Interviewer: The target is a bacterial ABC transporter ATP-binding protein: MQDIVMHALCKSFGEKSVLRNVSGTLAAGCITGLMAPSGAGKTTLLRILMGLEQADSGRIDGLDGLRLSAVFQEDRLCDQLDGVSNLRLVTPSLSRAEVRNALEAVGLADCIGQPTRELSGGQRRRVAILRGLLADYDLLILDEPFKGLDRETKQLVIEDTQRRCMGKTVLLVTHDPTELDALGVTELLTGLE

The starting nanobody, numbered sequentially like the target, is: EVQLVESGGGLVQPGGSLRLSCAASGRFSSIISMGWFRQAPGQEREFVALIYFDEIDTDYSDSAKGRFTISRDNAKNTVYLQMNSLKPEDTGVYFCAAFLIIFPSEEYWGQGTQVTVSS

Computed backbone of the complex, before any changes:
């Protein structure tokens, strides 16, 4: 796994310039933080990294052929499936027991058998976070993953996330500097200003 | 986008067989799994079967296990559901779904194909 290096990325939609010569590095094996103002182009940058949008100019080195995983601000779960099944959609190599143990580690033991449509917002959030963490990936993108979790739940999930992200290449988008501190993030992506 | 087109539904007697097909087009190279779900009148859509592309592994609901087989044809980007020993309770609209690793909640669905099992 090599570093992912962005070189002068530009993107406009009609006359609105969204990314203006954005450069930066996602260091291999590290969590890189992104804290930028609302409307600074975070969503567009993430979509370009995920291959869902193409930059008008510039390039990204080290991204080709990578397996990606993402956790979005929306949960994006399959509402008809329970937590185990939702996780197994992207983690077929894990047994049902291993997936169940992961859910229990984030405090979901009592609701494993329920369809995710019946879960609370905080329970659904934890399932969505775990699905991103357990996928087989080279780059993980976390877009405000902990937003909306209460303090005790957030601490539990962050500790689990830290353990699972050790040695992984991760981009964490957050507006909360305490999340960066708790995850030990020392690398920041700048250039969206 | 991923577009999914189901075919192969129909009317069949109890104990009979049907083979459903789902052809995927568009951004299908990002698809990590495909599956079949069904919805009976007045009920919620329910899981039937999944196939995982990288490990060629499968999962089935309890009601499908032993009777249904999901398979894949990479040459045509098509997923099949072979349904044997059909029962009246298998009646419903069968939907094909596709899942992408980047967007695990990004579910692409076909329009569905009707399966009716009656004597």
């Amino acid at each position: 796994m090599q570093d992912i290096v962005m070189h002068a990325l530009c993107k406009s939609f009609g006359e609105k310039s969204v990314l203006r010569n954005v450069s930066g590095t996602l260091a291999a094996g590290c969590i890189t933080g992104l804290m930028a103002p609302s409307g600074a182009g975070k969503t567009t940058l993430l979509r370009i990294l995920m291959g869902l949008e193409q930059a008008d100019s510039g390039r990204i080195d080290g991204l080709d052929g990578l397996r990606l995983s993402a956790v979005f601000q929306e949960d994006r779960l399959c509402d008809q499936l329970d937590g185990v099944s939702n996780l197994r959609l992207v983690t077929p190599s894990l047994s049902r027991a291993e997936v169940r143990n992961a859910l229990e580690a984030v405090g979901l033991a009592d609701c494993i058998g329920q369809p995710t449509r019946e879960l609370s917002g905080g329970q659904r959030r934890r399932v969505a976070i775990l699905r991103g963490l357990l996928a087989d990936y080279d780059l993980l993108i976390l877009d405000e993953p902990f937003k909306g979790l209460d303090r005790e739940t957030k601490q539990l999930v962050i500790e689990d996330t830290q353990r699972r992200c050790m040695g992984k290449t991760v981009l964490l988008v957050t507006h909360d500097p305490t999340e960066l501190d708790a995850l030990g993030v020392t690398e920041l992506l700048t250039g969206l200003e | 986008e991923v577009q999914l087109v189901e075919s192969g539904g129909g009317l069949v007697q109890p104990g009979g067989s049907l083979r459903l097909s789902c052809a995927a087009s568009g951004r299908f190279s990002s698809i990590i799994s495909m599956g079949w779900f069904r919805q009976a009148p007045g009920q919620e859509r329910e899981f039937v079967a999944l196939i995982y592309f990288d490990e060629i592994d499968t999962d089935y609901s309890d009601s499908a296990k032993g009777r249904f087989t999901i398979s894949r044809d990479n040459a045509k980007n098509t997923v099949y559901l072979q349904m044997n020993s059909l029962k009246p309770e298998d009646t419903g609209v069968y939907f094909c779904a596709a899942f992408l690793i980047i967007f695990p909640s990004e579910e692409y669905w076909g329009q569905g194909t009707q399966v009716t099992v009656s004597s």

Designer: All structures and binding effects here are computed rather than measured, and could be mistaken.

Interviewer: The first step makes Ser33Lys in CDR1 and Asp59Arg in CDR2. What is the predicted effect on binding?

Designer: Decline. Ser33 only grazes the target's Leu89, but Asp59 forms salt bridges with its Arg88 and Arg96. The variant has no reliable pose. Facing those arginines with another positive charge plausibly causes repulsion, though Lys33 may contribute.

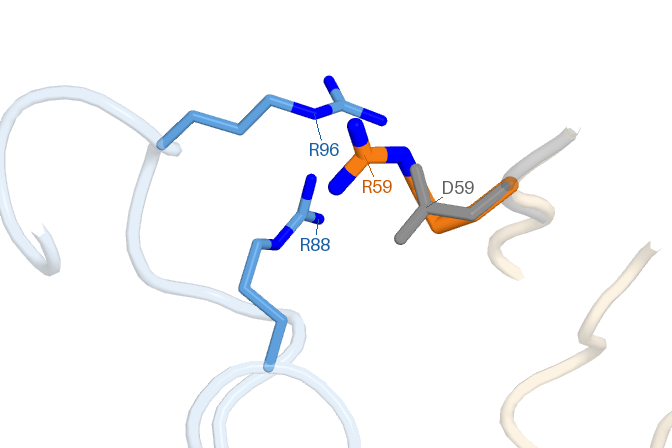
Asp59Arg is overlaid on the template's pose near Arg88 and Arg96, with the old side chain gray, the new one orange and target residues blue. Each close-up shows one of several predicted models, with close polar atoms joined by dashes; the description keeps to bonds found in a majority of the models.

Interviewer: Is the variant with Ile32Phe in CDR1 and Leu50Phe in CDR2 predicted to bind more strongly than the template, our best design so far?

Designer: No, more weakly. Both original residues just brush the target's Leu89. Larger rings might crowd that spot, but without a dependable pose I can't blame either one.

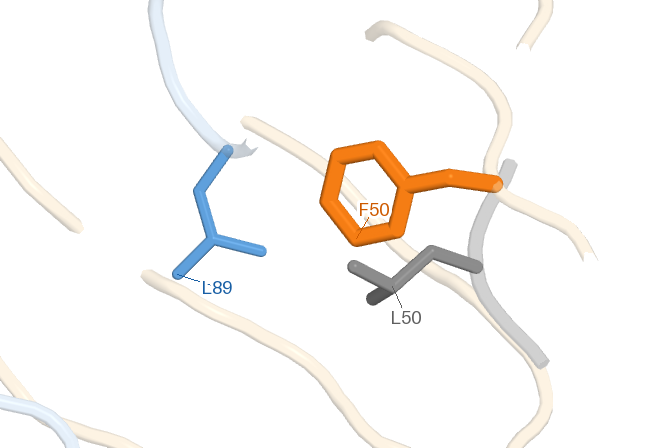
Leu50Phe is shown with the target's Leu89.

Interviewer: Do Arg27Lys in CDR1 and Ile101Leu in CDR3 bring about stronger modelled binding?

Designer: No, it roughly matches the template, which stays. Both edits are conservative, and neither position holds a steady target contact before or after.

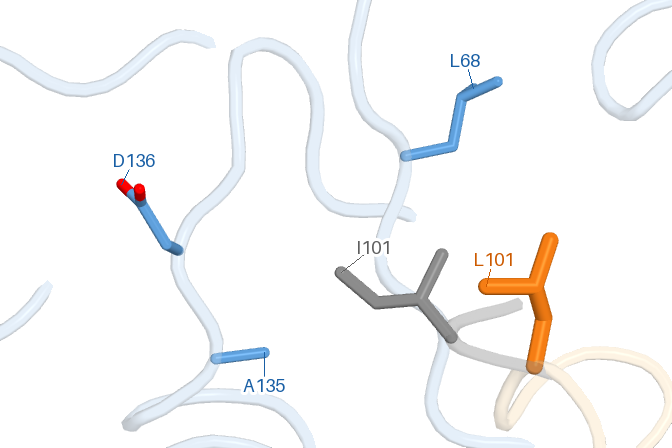
Ile101Leu is shown with the target's Leu68, Ala135 and Asp136.

Interviewer: What would you expect from Asp59Gly with Phe103Tyr in CDR3?

Designer: Probably weaker binding. Glycine cannot form Asp59's salt bridges, and tyrosine adds a polar hydroxyl where Phe103 rests against the target's hydrophobic Met50 and Phe72. Either could matter, and no clear pose emerges.

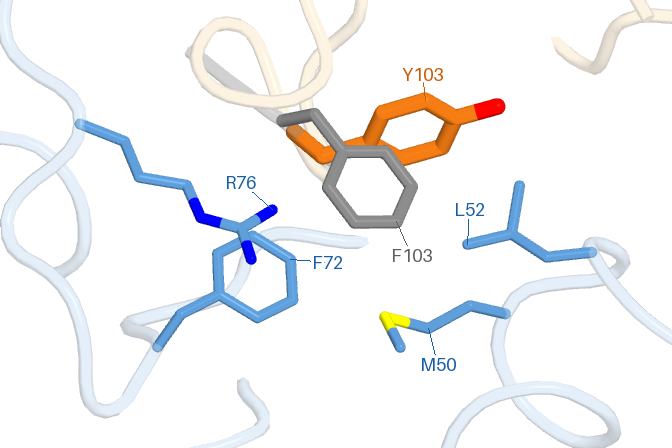
Phe103Tyr is shown with the target's Met50, Leu52, Phe72 and Arg76.

Interviewer: Is predicted binding preserved, improved or reduced after Tyr52Arg in CDR2 and Ser105Gly in CDR3?

Designer: Reduced. Tyr52 lies against the target's Arg88, Leu89 and Pro92, while Ser105 hydrogen-bonds to the target's Arg76 backbone. The variant's placement is uncertain, but arginine would bring like charge toward Arg88, and glycine may loosen the loop.

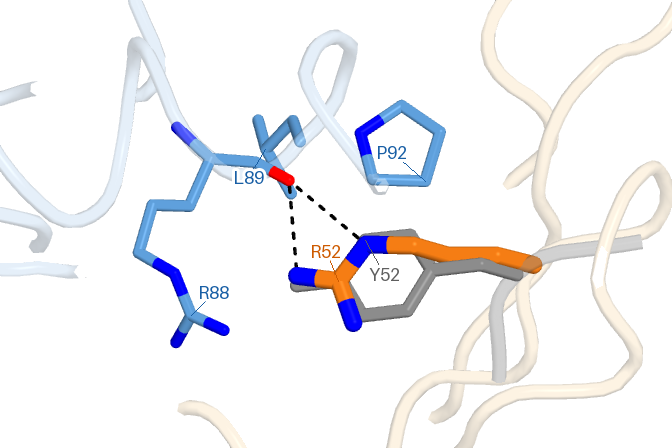
Tyr52Arg is shown with the target's Arg88, Leu89 and Pro92.

Interviewer: Give me a verdict on the computed effect of Ile32Asn with Pro104Thr in CDR3.

Designer: Improvement. Ile32 hardly reaches the target's Leu89, whereas the amide of Asn32 hydrogen-bonds to its backbone. Pro104 only skims the target's Arg76, while Thr104 packs against both Arg76 and Phe72. The binder's Glu107 also gains a hydrogen bond to the target's Asp79 backbone. Both edits plausibly help, and both enter the template.

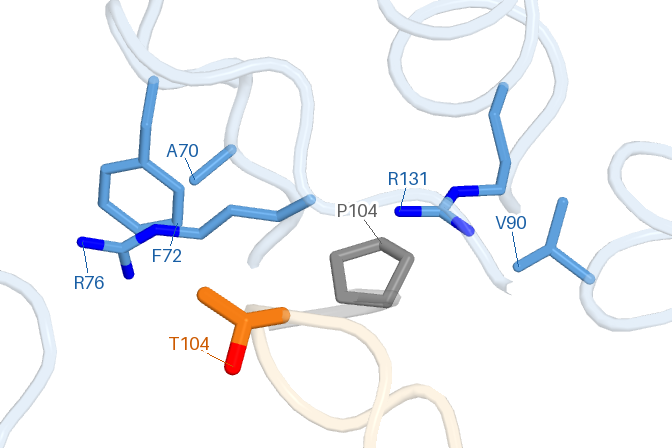
Pro104Thr is shown with target residues including Phe72 and Arg76.

Interviewer: Do Asp54Tyr and Asp57Glu, both in CDR2, make a stronger predicted binder?

Designer: No, a weaker one, with no trustworthy pose. In the template, Asp54 sits against the target's Pro92, and Asp57 pairs with its Arg88 and Arg96. Glutamate keeps the charge, so its extra length or the tyrosine's bulk may be the difficulty.

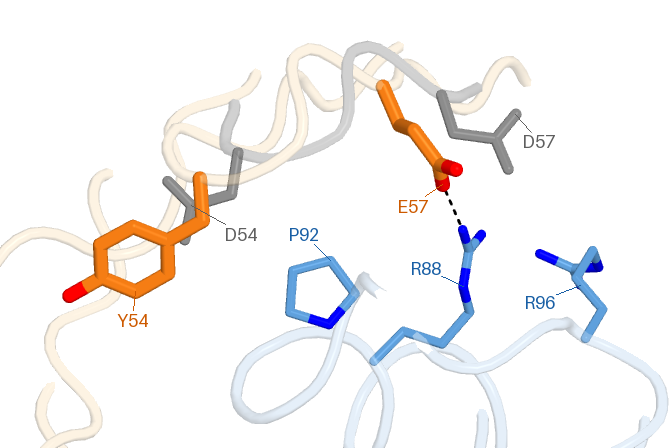
Asp57Glu and Asp54Tyr are shown with the target's Arg88, Pro92 and Arg96.

Interviewer: Does Thr58Asp in CDR2, together with Thr104Lys, strengthen binding in the model?

Designer: No, it weakens. Thr58 hydrogen-bonds through its backbone to the target's Arg96, and Thr104 leans on Phe72 and Arg76. Lysine would put a positive charge near Arg76, but the variant has no settled pose, so the cause stays open.

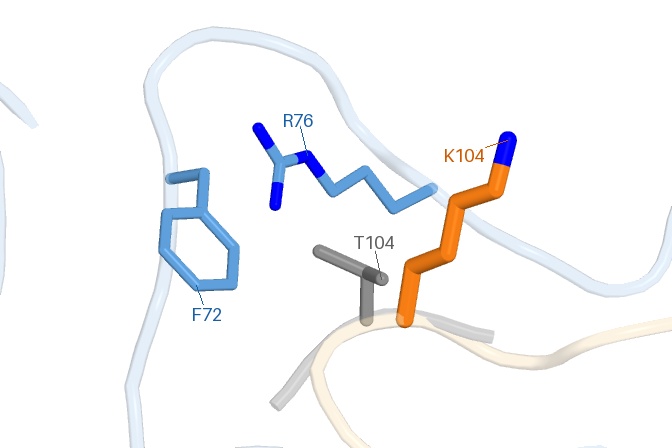
Thr104Lys is shown with the target's Phe72 and Arg76.

Interviewer: What do you expect Tyr52Trp and Asp59Gln to do to binding?

Designer: Probably weaken it. Tyr52 now hydrogen-bonds to the target's Ser85 while packing against Arg88 and Leu89. Tryptophan is bulkier and lacks that hydroxyl, and glutamine lacks the charge for Asp59's salt bridges. Both are possible causes, with no firm pose to separate them.

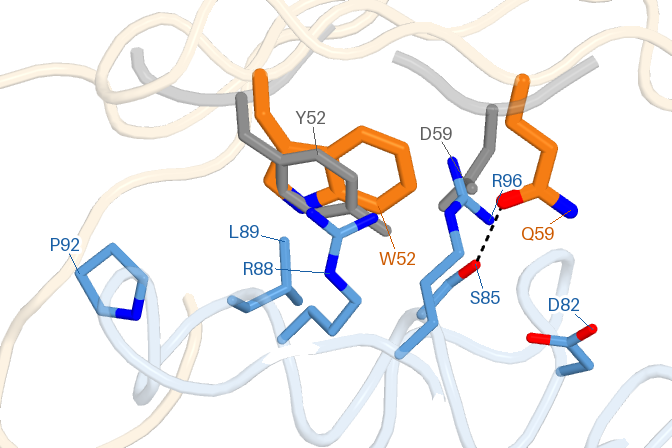
Tyr52Trp and Asp59Gln are shown with target residues including Ser85, Arg88, Leu89 and Arg96.

Interviewer: With Leu50Phe and, in CDR3, Phe99Leu, is modelled binding preserved, improved or reduced?

Designer: Greatly reduced. The binder's Leu50 contacts the target's Leu81, and Phe99 covers Cys78, Leu81 and Leu89. Enlarging one side chain while shrinking the other may spoil the fit to this hydrophobic patch. The variant finds no convincing pose.

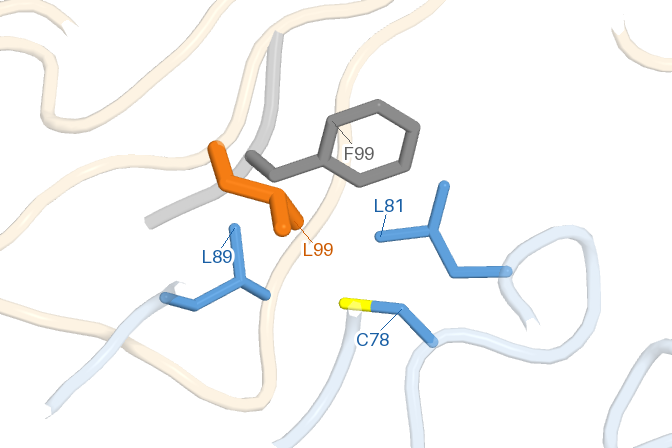
Phe99Leu is overlaid on the template's pose beside the target's Cys78, Leu81 and Leu89.

Interviewer: How would you sum up the prediction for Tyr52Ile with Asp59Tyr?

Designer: Decline, and a steep one. Isoleucine cannot offer Tyr52's ring or its hydrogen bond to the target's Ser85, and tyrosine cannot replace Asp59's charge beside Arg88 and Arg96. The pose is unreliable, but I suspect both losses count.

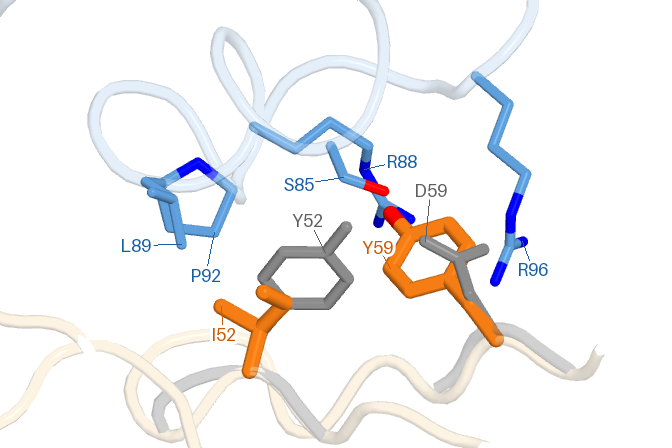
Tyr52Ile and Asp59Tyr are overlaid on the template's pose near the target's Ser85, Arg88, Leu89, Pro92 and Arg96.

Interviewer: Is the Phe103Ile, Thr104Arg variant predicted to be a stronger binder?

Designer: No, about equivalent, so the template stands. Ile103 keeps the target's Met50 and Leu52 but loses Leu68 and Phe72. Arg104 still contacts Phe72, with its charge close to the target's Arg76. The binder's framework Phe47 picks up Leu81 as Phe99 lets go of it, and Glu107 loses its hydrogen bond. These contacts don't explain why the result holds level, but this site seems fairly tolerant.

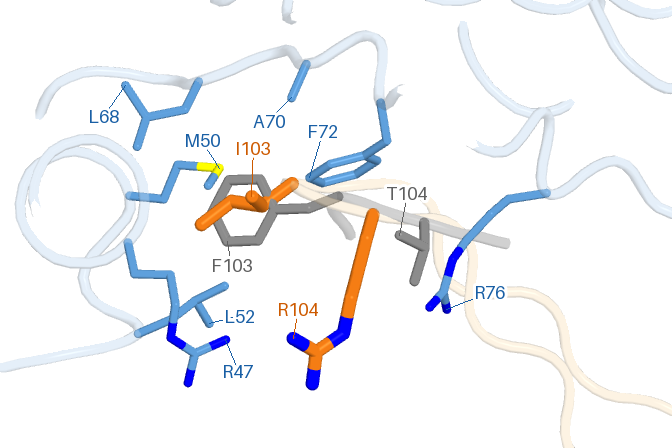
Phe103Ile and Thr104Arg are shown with target residues including Met50, Leu52, Phe72 and Arg76.

Interviewer: Do Asp57Ser and Ser105Leu bring about stronger predicted binding?

Designer: Yes, much stronger, and both join the template. Ser57 trades the salt bridges for a hydrogen bond to the target's Arg88. Ser105 bonds to the Arg76 backbone and touches Leu77, whereas Leu105 settles against the target's Cys78 and Leu89. The binder's Glu44, Phe47 and Leu50 gain packing, while Asn32 and Thr58 lose hydrogen bonds and Phe99 leaves Leu81. Burying leucine on a hydrophobic surface could explain the gain, though the edits aren't tested apart.

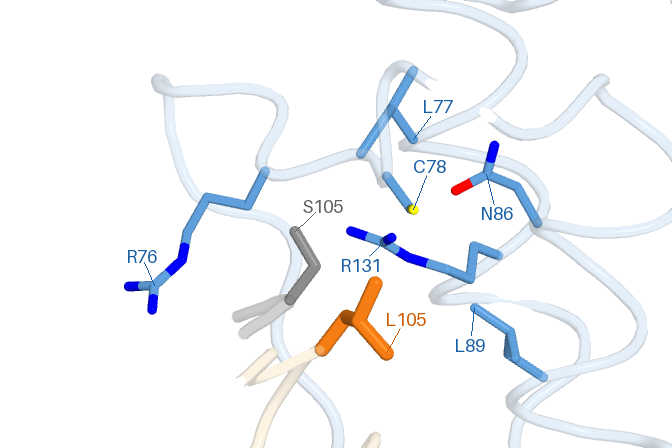
Ser105Leu is shown with target residues including Arg76, Leu77, Cys78 and Leu89.

Interviewer: What would you expect of Ser33Ala, Phe99Leu and, also in CDR3, Ile102Arg?

Designer: Probably stronger binding, so all three carry forward. Their own contacts change little: Ala33 still grazes the target's Leu89, Leu99 keeps Cys78 and Leu89, and Arg102 brushes Met50 and Leu52 as well as Leu68, which isoleucine skims too.

The gain may come from a shift in fit. The binder's Asn32 regains its hydrogen bond, Asp59 adds one to Ser85, and Ile101 reaches Leu89, although Arg45, Leu50 and Phe103 give up contacts. Phe99Leu is tolerated here, which casts suspicion on its earlier partner, Leu50Phe, though the template has changed.

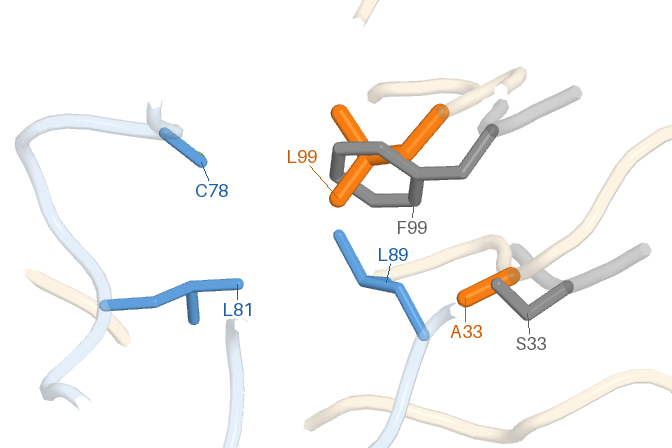
Phe99Leu and Ser33Ala are shown with the target's Cys78, Leu81 and Leu89.

Interviewer: Is computed binding preserved, improved or reduced by Leu105Gln and Glu107Met in CDR3?

Designer: Sharply reduced. Leu105 now packs against the target's Arg76, Leu77 and Cys78, with a backbone hydrogen bond to Arg76. Gln105 instead lies against Phe72 and Arg76, bonding to Arg131 and the Ala70 backbone. Met107 packs on Cys78, which Glu107 only skims, and the binder's Asp59 loses Ser85. The new polar contacts may not repay leucine's hydrophobic fit, though Met107 could share the blame.

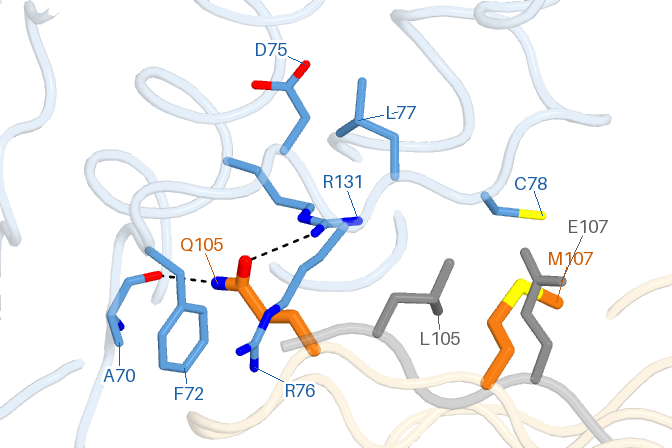
Leu105Gln and Glu107Met are shown with target residues including Ala70, Phe72, Arg76, Cys78 and Arg131.

Interviewer: What is predicted for Asn32Phe, Asp54Ser and Glu107Val?

Designer: Decline, by a wide margin. Phe32 cannot make asparagine's hydrogen bond to the target's Leu89 backbone. Ser54 keeps Pro92, and Val107 presses on Cys78. Despite some gains elsewhere, the binder's Tyr52, Ile101 and Leu105 lose Pro92, Arg131 and Arg76 respectively. The missing hydrogen bond is one suspect, and another hydrophobic replacement for Glu107 is a second.

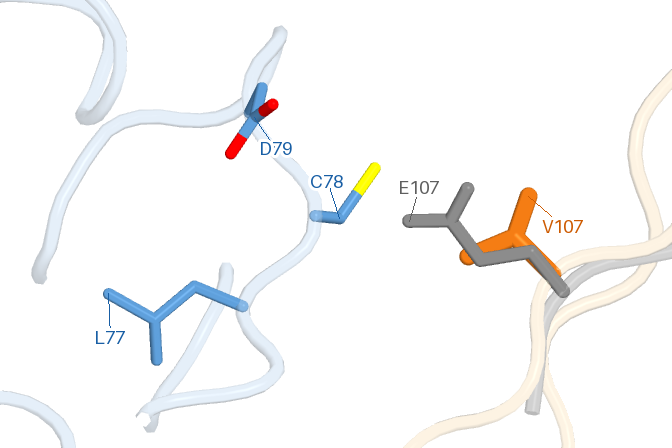
Glu107Val is shown with the target's Leu77, Cys78 and Asp79.

Interviewer: Does Asp54Ser with Thr104Leu give a stronger binder in the model?

Designer: No, a comparable one, and the template remains. Ser54 has a lighter touch than aspartate on the target's Pro92, while Leu104 adds Phe72 to threonine's contact with Arg76. Unless these effects cancel, Asp54Ser is an unlikely cause of the previous step's drop.

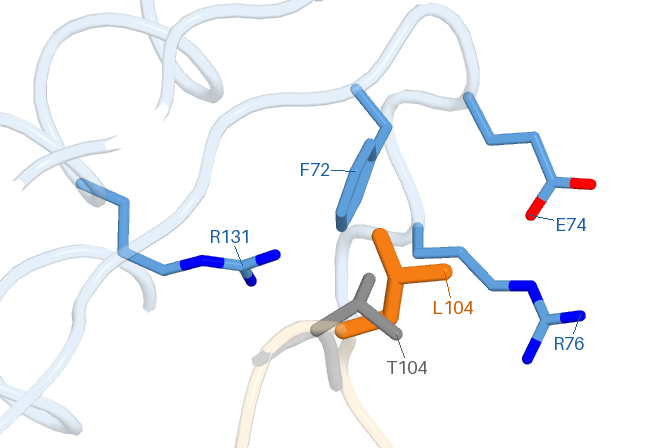
Thr104Leu is shown with the target's Phe72, Glu74, Arg76 and Arg131.

Interviewer: Do Leu50Phe and Tyr52Val bring about stronger binding in the prediction?

Designer: No, it weakens greatly. Phe50 extends beyond the target's Leu81 to Ser85 and Leu89. Val52 keeps only Pro92, giving up tyrosine's packing against Arg88 and Leu89 and its hydrogen bond to the Ser85 backbone. The binder's Glu44 gains a salt bridge with Arg117, but Leu99 loses Cys78 and Ile101 loses Arg131. The larger ring at position 50 apparently cannot stand in for Tyr52, and may itself disturb the fit.

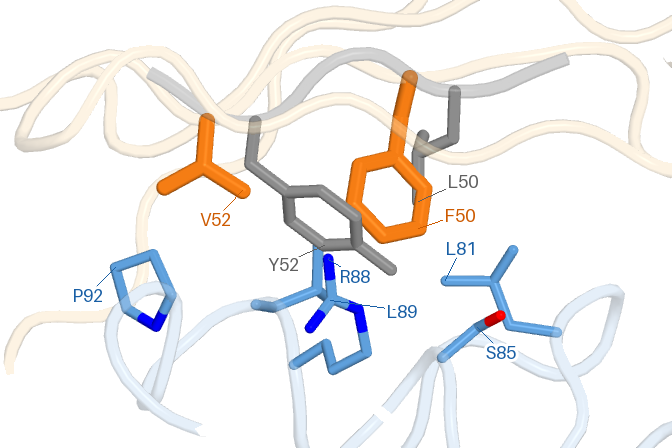
Tyr52Val and Leu50Phe are shown with the target's Leu81, Ser85, Arg88, Leu89 and Pro92.

Interviewer: Which design is best overall?

Designer: The template carrying Ile32Asn, Ser33Ala, Asp57Ser, Phe99Leu, Ile102Arg, Pro104Thr and Ser105Leu. It has a confidently modelled interface and is predicted to bind far better than the start: EVQLVESGGGLVQPGGSLRLSCAASGRFSSINAMGWFRQAPGQEREFVALIYFDEISTDYSDSAKGRFTISRDNAKNTVYLQMNSLKPEDTGVYFCAALLIRFTLEEYWGQGTQVTVSS

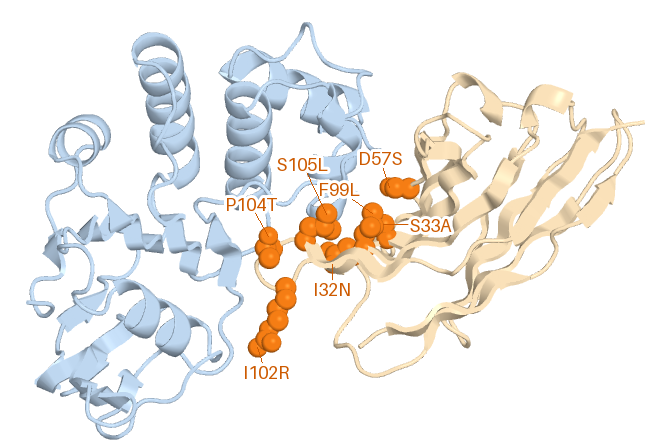
The final complex shows the target in pale blue, the binder in pale orange and the changed side chains as orange spheres.

Interviewer: What does this target want from a binder?

Designer: The predictions favor hydrophobic cover for the target's Cys78, Leu81 and Leu89, supplied by the binder's Leu50, Leu99, Ile101 and Leu105 with framework Phe37 and Phe47. Phe103 covers another patch at the target's Met50, Leu52 and Leu68.

On the polar side, they favor an acid at binder position 59 facing the target's Arg88 and Arg96, tyrosine at 52 for both packing and hydrogen bonding, a small hydrogen-bonding residue at 57, and asparagine at 32 to meet the Leu89 backbone. Position 104 is more forgiving.

They disfavor replacing the binder's Tyr52 or Asp59, phenylalanine at 32 or 50, glutamine at 105, and hydrophobic residues at 107. Every step combines edits, so each preference is an inference.